How do you grip a surface made mostly of loops, where greasy side chains lie among charged ones? That is the problem posed by this site on an archaeal HIT domain-containing protein. A binder has to cover the hydrocarbon, accommodate the charges and find partners for any backbone it buries.

The target sequence is: MTDDCIFCKIIDGEIPSHKIYEDENIIAILDANPVSKGHTLVIPKKHVETIHEAGGMNFLHEGLVNVSNALEKAFNPDGINIAQNNGEKAGQEVFHLHFHVTPIYEGNELDVTYNRGDLEEAEKTVEEIKQKL

The starting binder, a nanobody, is: QVQLQESGGGSVQAGGSLRLSCVASGSESVLLFTDWYRQAPGKQRELVAGIYGIGLIRYGDFVKGRFTISRDNAKNTVYLQMDSLKPEDTAVYYCAAFELLRKGRVKRYWGHGTQVTVSS

Folding the sequences together gives this model.
């Protein structure tokens, strides 16, 4: 139920947050356990859990651009990472769609190691994806 | 299960002080998102103070610097220090908290309330 979602409680004001920006479609708040100074969450006000239910949410792109530009101007970071996870095994912890906008500075670079493999059956893979578009 | 227990209420003369305590049992993390509310006879329940995470604090407009909320993690207790009390502060004071559950879900708990009476 949406009435037991922490981000919905933040959106409706029952749980306060450090708000950066808010309009009719989104809220941008500081992450309470930040990776870096300025680590921001961009959150659509409509409760959907994953990207799969986010059709028609073009306002998210504008929100991400605006927040990223503000972070660049305010802190002049060495880079900005934007991440969005869908599903617990992909790293999603809160099941309300949200984007992490994380400034990166010297000394706190992202340290992500991926287990990379070879590309196999590329033509078959492409066709299988195309058939579901 | 999670239970919240208020204490520290009582009767005091105007200008006096009281310290309310809210102790949680059943979950050590439940007091991370804690509010104090109050309800006077014939009035709606209203926010007094809240403490969230490691330092986000809010107060109701009527507090005007007279009350201070704090948390002692070692004792799993949230305090409300109430100074410069006025007769209009007479109410039942309730502790309320959100338990943080998996996947960003929350569950609300309420204490039974403690009476504060301020005489003029």
């Amino acid at each position: 139920m949406t009435d037991d979602c922490i981000f919905c409680k933040i959106i409706d004001g029952e749980i306060p947050s450090h708000k950066i920006y808010e309009d009719e479609n989104i809220i941008a708040i500081l992450d309470a356990n930040p990776v870096s100074k300025g680590h921001t969450l961009v959150i659509p006000k409509k409760h959907v859990e994953t990207i799969h239910e986010a059709g028609g949410m073009n306002f998210l792109h504008e929100g991400l651009v605006n927040v990223s530009n503000a972070l660049e101007k305010a802190f002049n970071p060495d880079g900005i990472n934007i991440a969005q996870n869908n599903g617990e095994k992909a790293g999603q912890e809160v099941f309300h769609l949200h984007f992490h906008v994380t400034p990166i500075y010297e000394g706190n670079e992202l340290d992500v190691t991926y287990n990379r493999g070879d590309l196999e059956e590329a033509e078959k893979t492409v066709e299988e994806i195309k058939q579901k578009l | 299960q999670v239970q919240l227990q208020e204490s520290g209420g009582g009767s005091v003369q105007a200008g006096g002080s009281l310290r309310l305590s809210c102790v949680a049992s059943g979950s050590e993390s439940v007091l991370l998102f804690t509010d104090w509310y109050r309800q006077a006879p014939g009035k709606q329940r209203e926010l007094v103070a809240g403490i969230y995470g490691i330092g986000l604090i809010r107060y109701g407009d009527f507090v005007k610097g007279r009350f201070t909320i704090s948390r002692d993690n070692a004792k799993n207790t949230v305090y409300l220090q109430m100074d410069s009390l006025k007769p209009e502060d007479t109410a039942v004071y309730y502790c309320a908290a959100f338990e943080l559950l998996r996947k960003g879900r929350v569950k609300r708990y309420w204490g039974h309330g403690t009476q504060v009476t301020v005489s003029s």

Residues are numbered sequentially along each chain, without an antibody numbering scheme. All structures and binding effects here come from evaluating computer-built interfaces, and none is measured.

At the outset, the binder's F33, in CDR1, rests on the target's I6. In CDR2, Y52, L56 and R58 gather around the target's P16, with R58 also hydrogen bonding to the backbone of G13 and E14. In CDR3, F98 lies against the target's K9 and I15, while R102 and R105 form salt bridges with the target's E88 and D4. The binder's K103, G104 and V106 make backbone hydrogen bonds to the target's F95, I6 and D4, respectively. Each step alters the running best, which begins as this design.

Once F to D at position 98 is made, the predicted interaction with the target is severely undermined. The phenylalanine covers the target's K9 and I15, whereas aspartate only grazes I15. The binder's L100 picks up the target's I6, but its V106 stops pressing on D4. A short, charged side chain is probably a poor cover for this patch, and F98 stays.

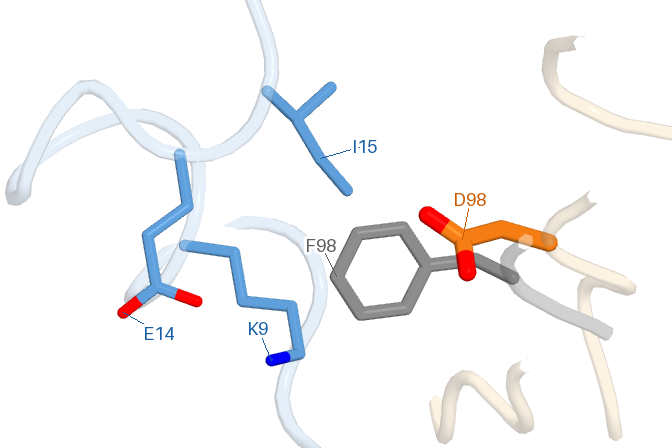
F to D at position 98 beside the target's K9, E14 and I15, with the old side chain gray, the new one orange and target residues blue. Throughout, dashed lines are the polar contacts of just the one model drawn; the text goes by what most predictions agree on, which may be fewer bonds.

The next step combines E to D at position 28, G to D at position 55 and K to R at position 103. Benchmarked against the running best, this variant ranks higher for predicted binding. Position 28, in CDR1, has no lasting target contact either way. In CDR2, D55 gains a hydrogen bond to the target's H18, which glycine did not reach. R103 keeps the lysine's hold on the target's F95 and adds a salt bridge to E88. Either new polar contact could help, but this step cannot separate them. All three swaps are carried forward.

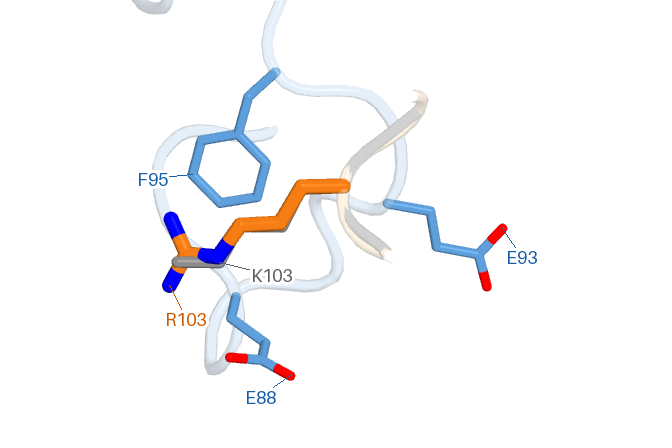
K to R at position 103, with the target's E88, E93 and F95.

The thing to know about S to F at position 29 is that it strengthens the modelled interaction. Neither side chain keeps in touch with the target, so contacts do not explain the gain, though an effect on the shape of CDR1 is conceivable. F29 joins the running best. In this design's model, the binder's F33 also reaches the target's I15, L56 reaches H18, and both F98 and R108 meet E14.

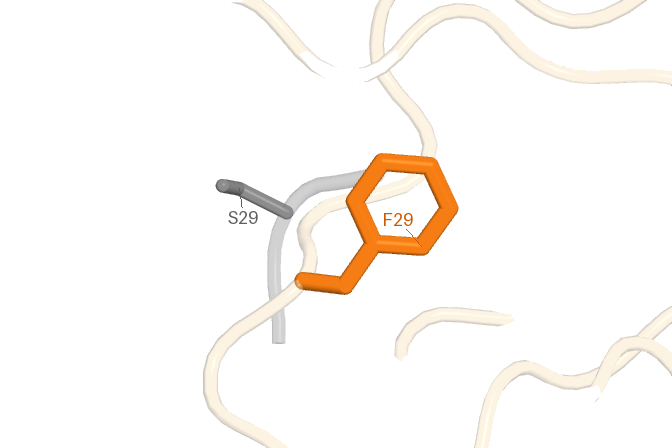
S to F at position 29, with no target residue near enough to draw.

If you make F to L at position 33, L to I at position 56 and R to D at position 108, predicted binding drops steeply. L33 keeps the target's I15 but loses I6, and I56 keeps P16 and H18 but loses S17. D108 gives up the CDR3 arginine's salt bridge to the target's E14, and a like charge may be unwelcome there. The binder's R103 also trades the target's E88 for E49. No single swap can be blamed, and none is kept.

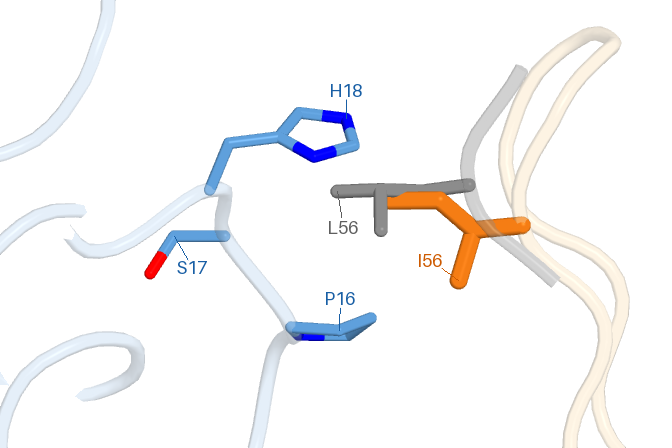
L to I at position 56, with the target's P16, S17 and H18.

Once F to Y at position 98, L to I at position 100 and R to K at position 108 are made, the computed interaction is roughly preserved. These are conservative CDR3 swaps. Y98 retains the ring's contacts and hydrogen bonds to the target's E14, K108 maintains the salt bridge to E14, and I100 brushes I6 as lightly as leucine does. The binder's F33 loses the target's I6. With no net gain, the running best stands.

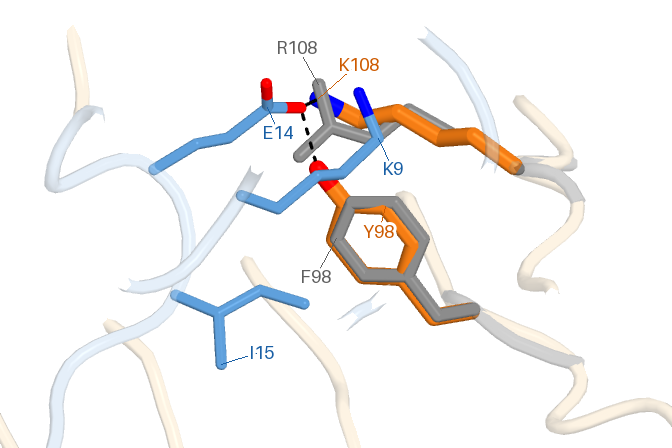
F to Y at position 98 and R to K at position 108, with the target's K9, E14 and I15.

Benchmarked against the running best, F to Y at position 98 alone ranks about equally for predicted binding. Tyrosine still lies against the target's E14 and I15 and again hydrogen bonds to E14, but here it lets go of K9. A hydrogen bond that replaces bonds to water often brings little net benefit, which may apply here. F98 remains.

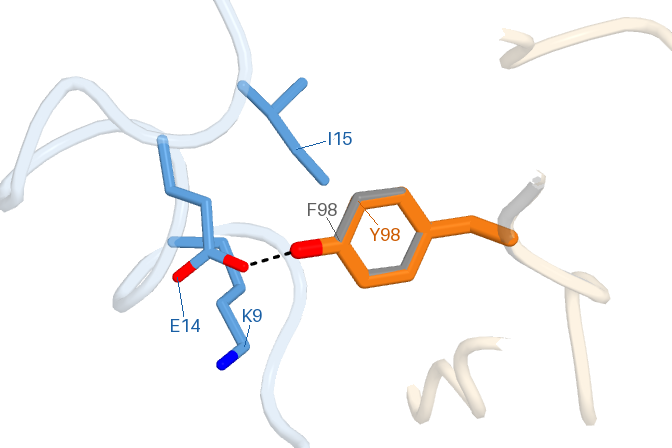
F to Y at position 98, with the target's K9, E14 and I15.

The thing to know about F to I at position 33 is that it weakens the predicted interaction. Phenylalanine spans the target's I6 and I15, while the shorter isoleucine reaches only I15. The salt bridge from the binder's R108 to the target's E14 also disappears. Less hydrophobic coverage is a plausible cause, and the swap is dropped.

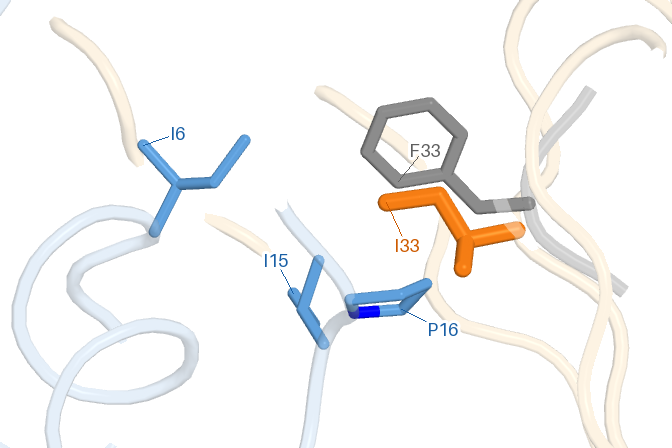
F to I at position 33, with the target's I6, I15 and P16.

If you make G to R at position 104, expected binding goes down sharply. The glycine's backbone hydrogen bonds to the backbone of the target's I6 and E93. Arginine gains a salt bridge to E93 and contact with V94, but forfeits that backbone pairing. Next door, the binder's R102 loses the target's E88, and R103 loses its backbone bond to F95. The likely lesson is that a bulky side chain can unseat a closely fitted loop even while making attractive contacts itself. Glycine stays.

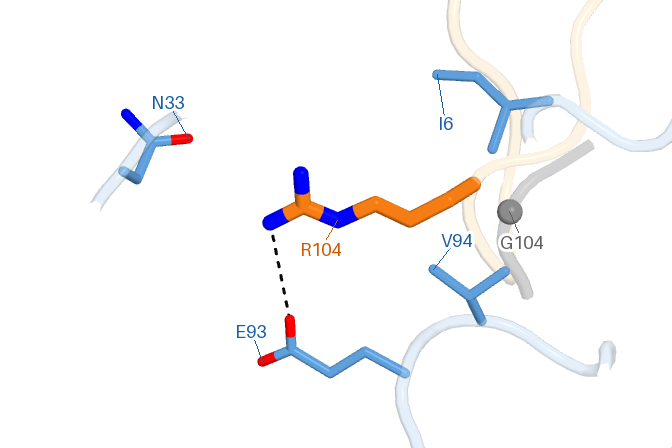
G to R at position 104, with the target's I6, N33, E93 and V94.

Once Y to F at position 52, F to Y at position 98 and R to T at position 108 are made, the modelled interaction is badly undermined. F52 adds the target's I15 to its contact with P16. However, Y98 only skims the target's E14, and T108 exchanges the salt bridge for a faint touch on K9. The binder's F33 loses both target isoleucines, although L100 and V106 move onto them. Since Y98 alone is tolerated, the other swaps or the combination probably disturb the fit. None is retained.

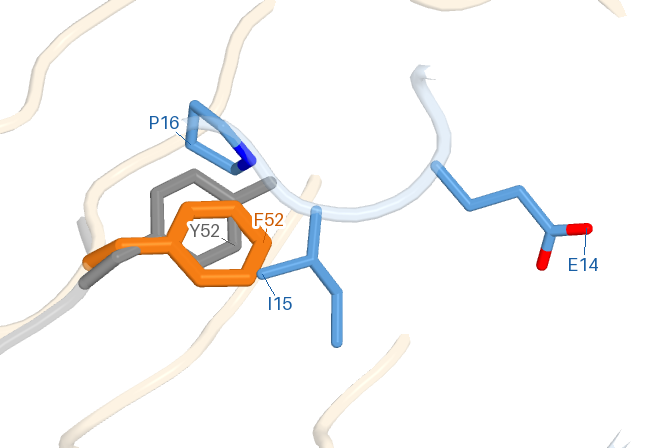
Y to F at position 52, with the target's E14, I15 and P16.

Benchmarked against the running best, the variant with F to V at position 98 ranks far lower for predicted binding. Where the ring covers the target's K9, E14 and I15, valine hardly reaches I15, and the binder's R103 loses the target's E88 as well. Valine is hydrophobic yet fares poorly like aspartate, which suggests that this position needs size and reach. The running best is unchanged.

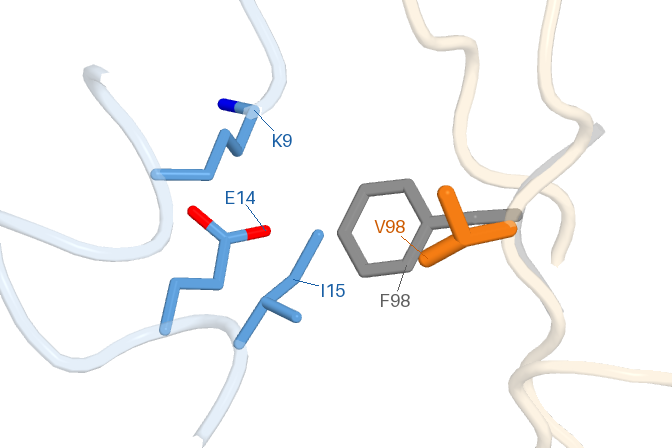
F to V at position 98, with the target's K9, E14 and I15.

The thing to know about T to V at position 34 is that it leaves the computed interaction essentially alone. This CDR1 swap replaces a hydroxyl with a methyl of similar size, and neither residue has a persistent target contact. T34 is kept.

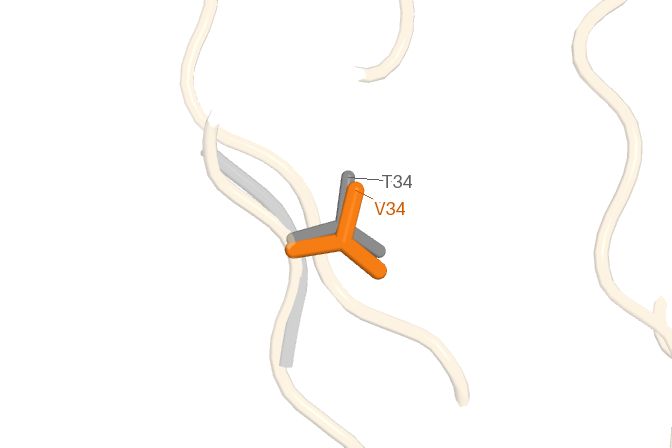
T to V at position 34, with no target residue close enough to show.

If you make R to K at position 103, predicted binding more or less stays put. Lysine retains the backbone bond and side-chain contact with the target's F95 but loses the salt bridge to E88. That bridge therefore seems dispensable, and the earlier three-swap gain may owe more to the binder's D55 or D28, though neither is tested alone. R103 stays.

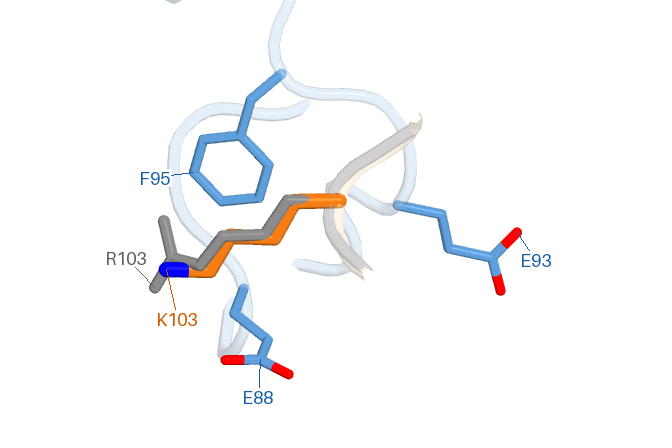
R to K at position 103, with the target's E88, E93 and F95.

Once Y to F at position 52, F to Y at position 98 and R to H at position 103 are made, the expected interaction is greatly weakened. Locally, little looks amiss. F52 touches the target's I15 and P16, Y98 hydrogen bonds to E14, and H103 keeps F95 while reducing the E88 salt bridge to a hydrogen bond. Elsewhere, the binder's F33 loses the target's I6 and R58 comes off P16. Suspicion falls on F52 with Y98, a pair shared with an earlier steep decline, but H103 may contribute. The set is discarded.

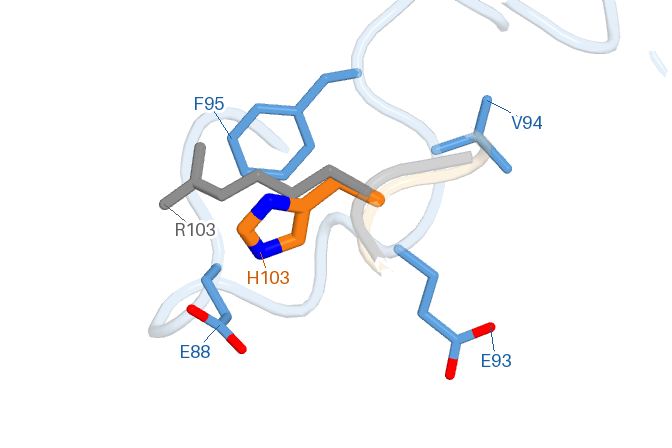
R to H at position 103, with the target's E88, E93, V94 and F95.

Benchmarked against the running best, the variant with L to Y at position 56, F to R at position 98 and R to H at position 103 ranks much lower for predicted binding. The model cannot place it reliably, so its contacts are unknown. The swaps alter the residues covering the target's P16, I15 and F95 all at once. Putting arginine near the target's positive K9 might add to the trouble. None goes forward.

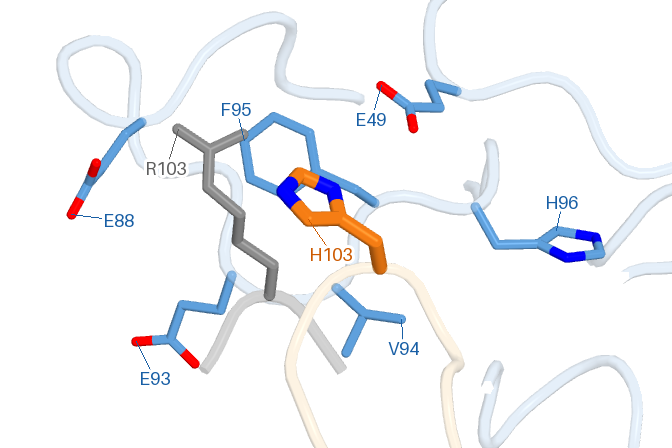
R to H at position 103, with the variant overlaid on the earlier design's pose near the target's E88, E93, V94 and F95.

The thing to know about F to V at position 33 is that it weakens the modelled interaction. Like isoleucine, valine holds the target's I15 and misses I6, which the binder's L32 now touches instead. The binder's salt bridges from R103 and R108 vanish too, as does its V106 contact with the target's K9. A small, branched residue seems unable to replace the ring unaided, so F33 remains.

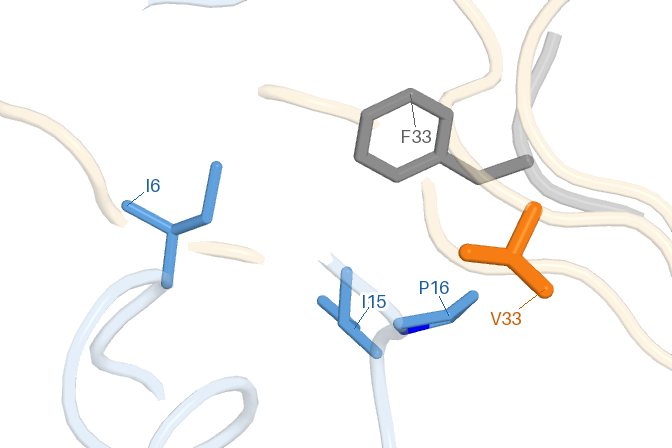
F to V at position 33, with the target's I6, I15 and P16.

If you make F to L at position 33, F to W at position 98 and R to Y at position 108, predicted binding stays about level. L33 scarcely meets the target's I15, Y108 has no regular partner, and W98 covers K9 and I15 without E14. The larger tryptophan may compensate for the smaller leucine, though the contacts do not establish this. Apparently neither the binder's F33 nor its R108 salt bridge is indispensable in every setting. The running best is not replaced.

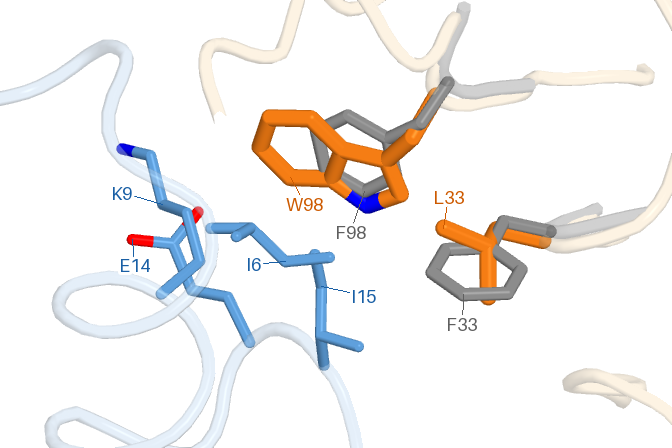
F to W at position 98 and F to L at position 33, with the target's I6, K9, E14 and I15.

Once V to N at position 106 is made, the predicted interaction is heavily undermined. Valine nestles against the target's D4, I6 and K9 while its backbone bonds to D4. The asparagine variant has no trustworthy docked position, so any explanation is tentative, but a polar amide probably suits this contact with hydrocarbon poorly. V106 stays.

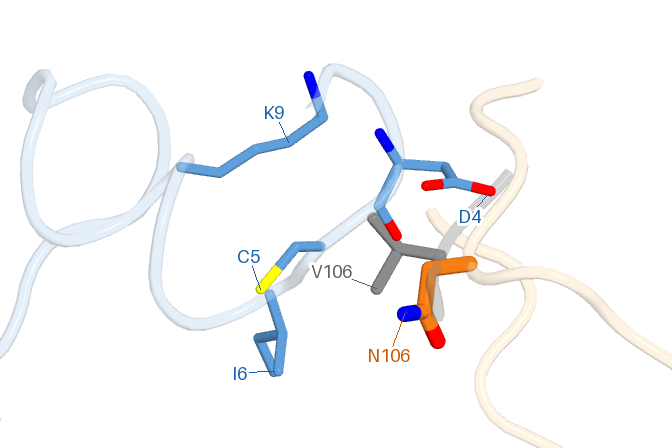
V to N at position 106, with the variant laid onto the earlier design's pose beside the target's D4, C5, I6 and K9.

Benchmarked against the running best, the variant with L to Q at position 56, R to Y at position 103 and G to P at position 104 ranks far lower for expected binding. No dependable binding geometry emerges. Proline lacks a backbone NH and restricts the chain, so it could disrupt the glycine's pairing with the target's I6 and E93. The other swaps change the residues lying against the target's P16 and F95, so the cause stays uncertain. All are left behind.

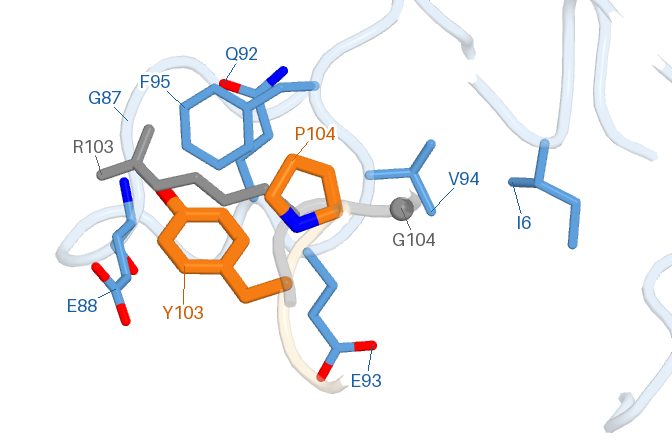
R to Y at position 103 and G to P at position 104, with the variant superposed on the earlier design's pose near the target's I6, E88, E93 and F95.

The best design overall carries E to D at position 28, S to F at position 29, G to D at position 55 and K to R at position 103. It is predicted to bind better than the starting nanobody, with moderate confidence in the modelled interface.

Its sequence is: QVQLQESGGGSVQAGGSLRLSCVASGSDFVLLFTDWYRQAPGKQRELVAGIYGIDLIRYGDFVKGRFTISRDNAKNTVYLQMDSLKPEDTAVYYCAAFELLRRGRVKRYWGHGTQVTVSS

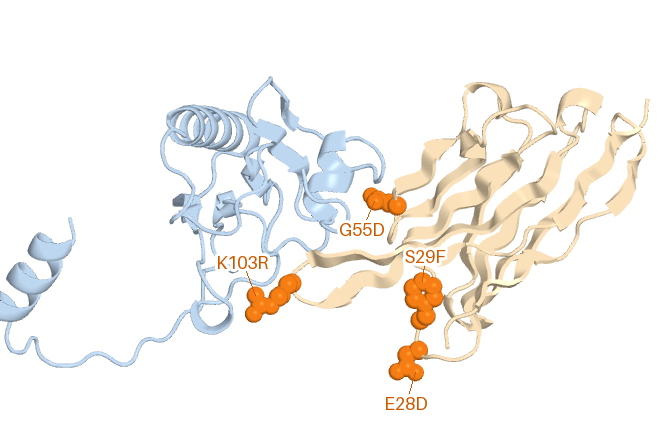
The whole final complex, with the target pale blue, the binder pale orange and side chains that differ from the start as orange spheres.

For this target, the predictions favor aromatic cover over its I6, K9 and I15, together with a CDR3 that pairs backbone to backbone. Binder position 98 calls for a large ring: phenylalanine, tyrosine or, in the one combination tried, tryptophan. Position 33 prefers phenylalanine to isoleucine or valine. Glycine at 104 and valine at 106 appear to seat the loop, and either arginine or lysine at 103 serves against the target's F95.

Around the target's P16 and H18, the favored design keeps the binder's Y52, L56 and R58 and adds D55, although their separate contributions are unresolved. It also has F29, whose benefit has no visible contact behind it. The binder's R102 and R105 meet target acids but are never varied, while the salt bridges from 103 and 108 look negotiable. The predictions argue against small residues at 98, asparagine at 106, bulk at 104, and any new side-chain contact bought at the cost of the loop's backbone hydrogen bonds.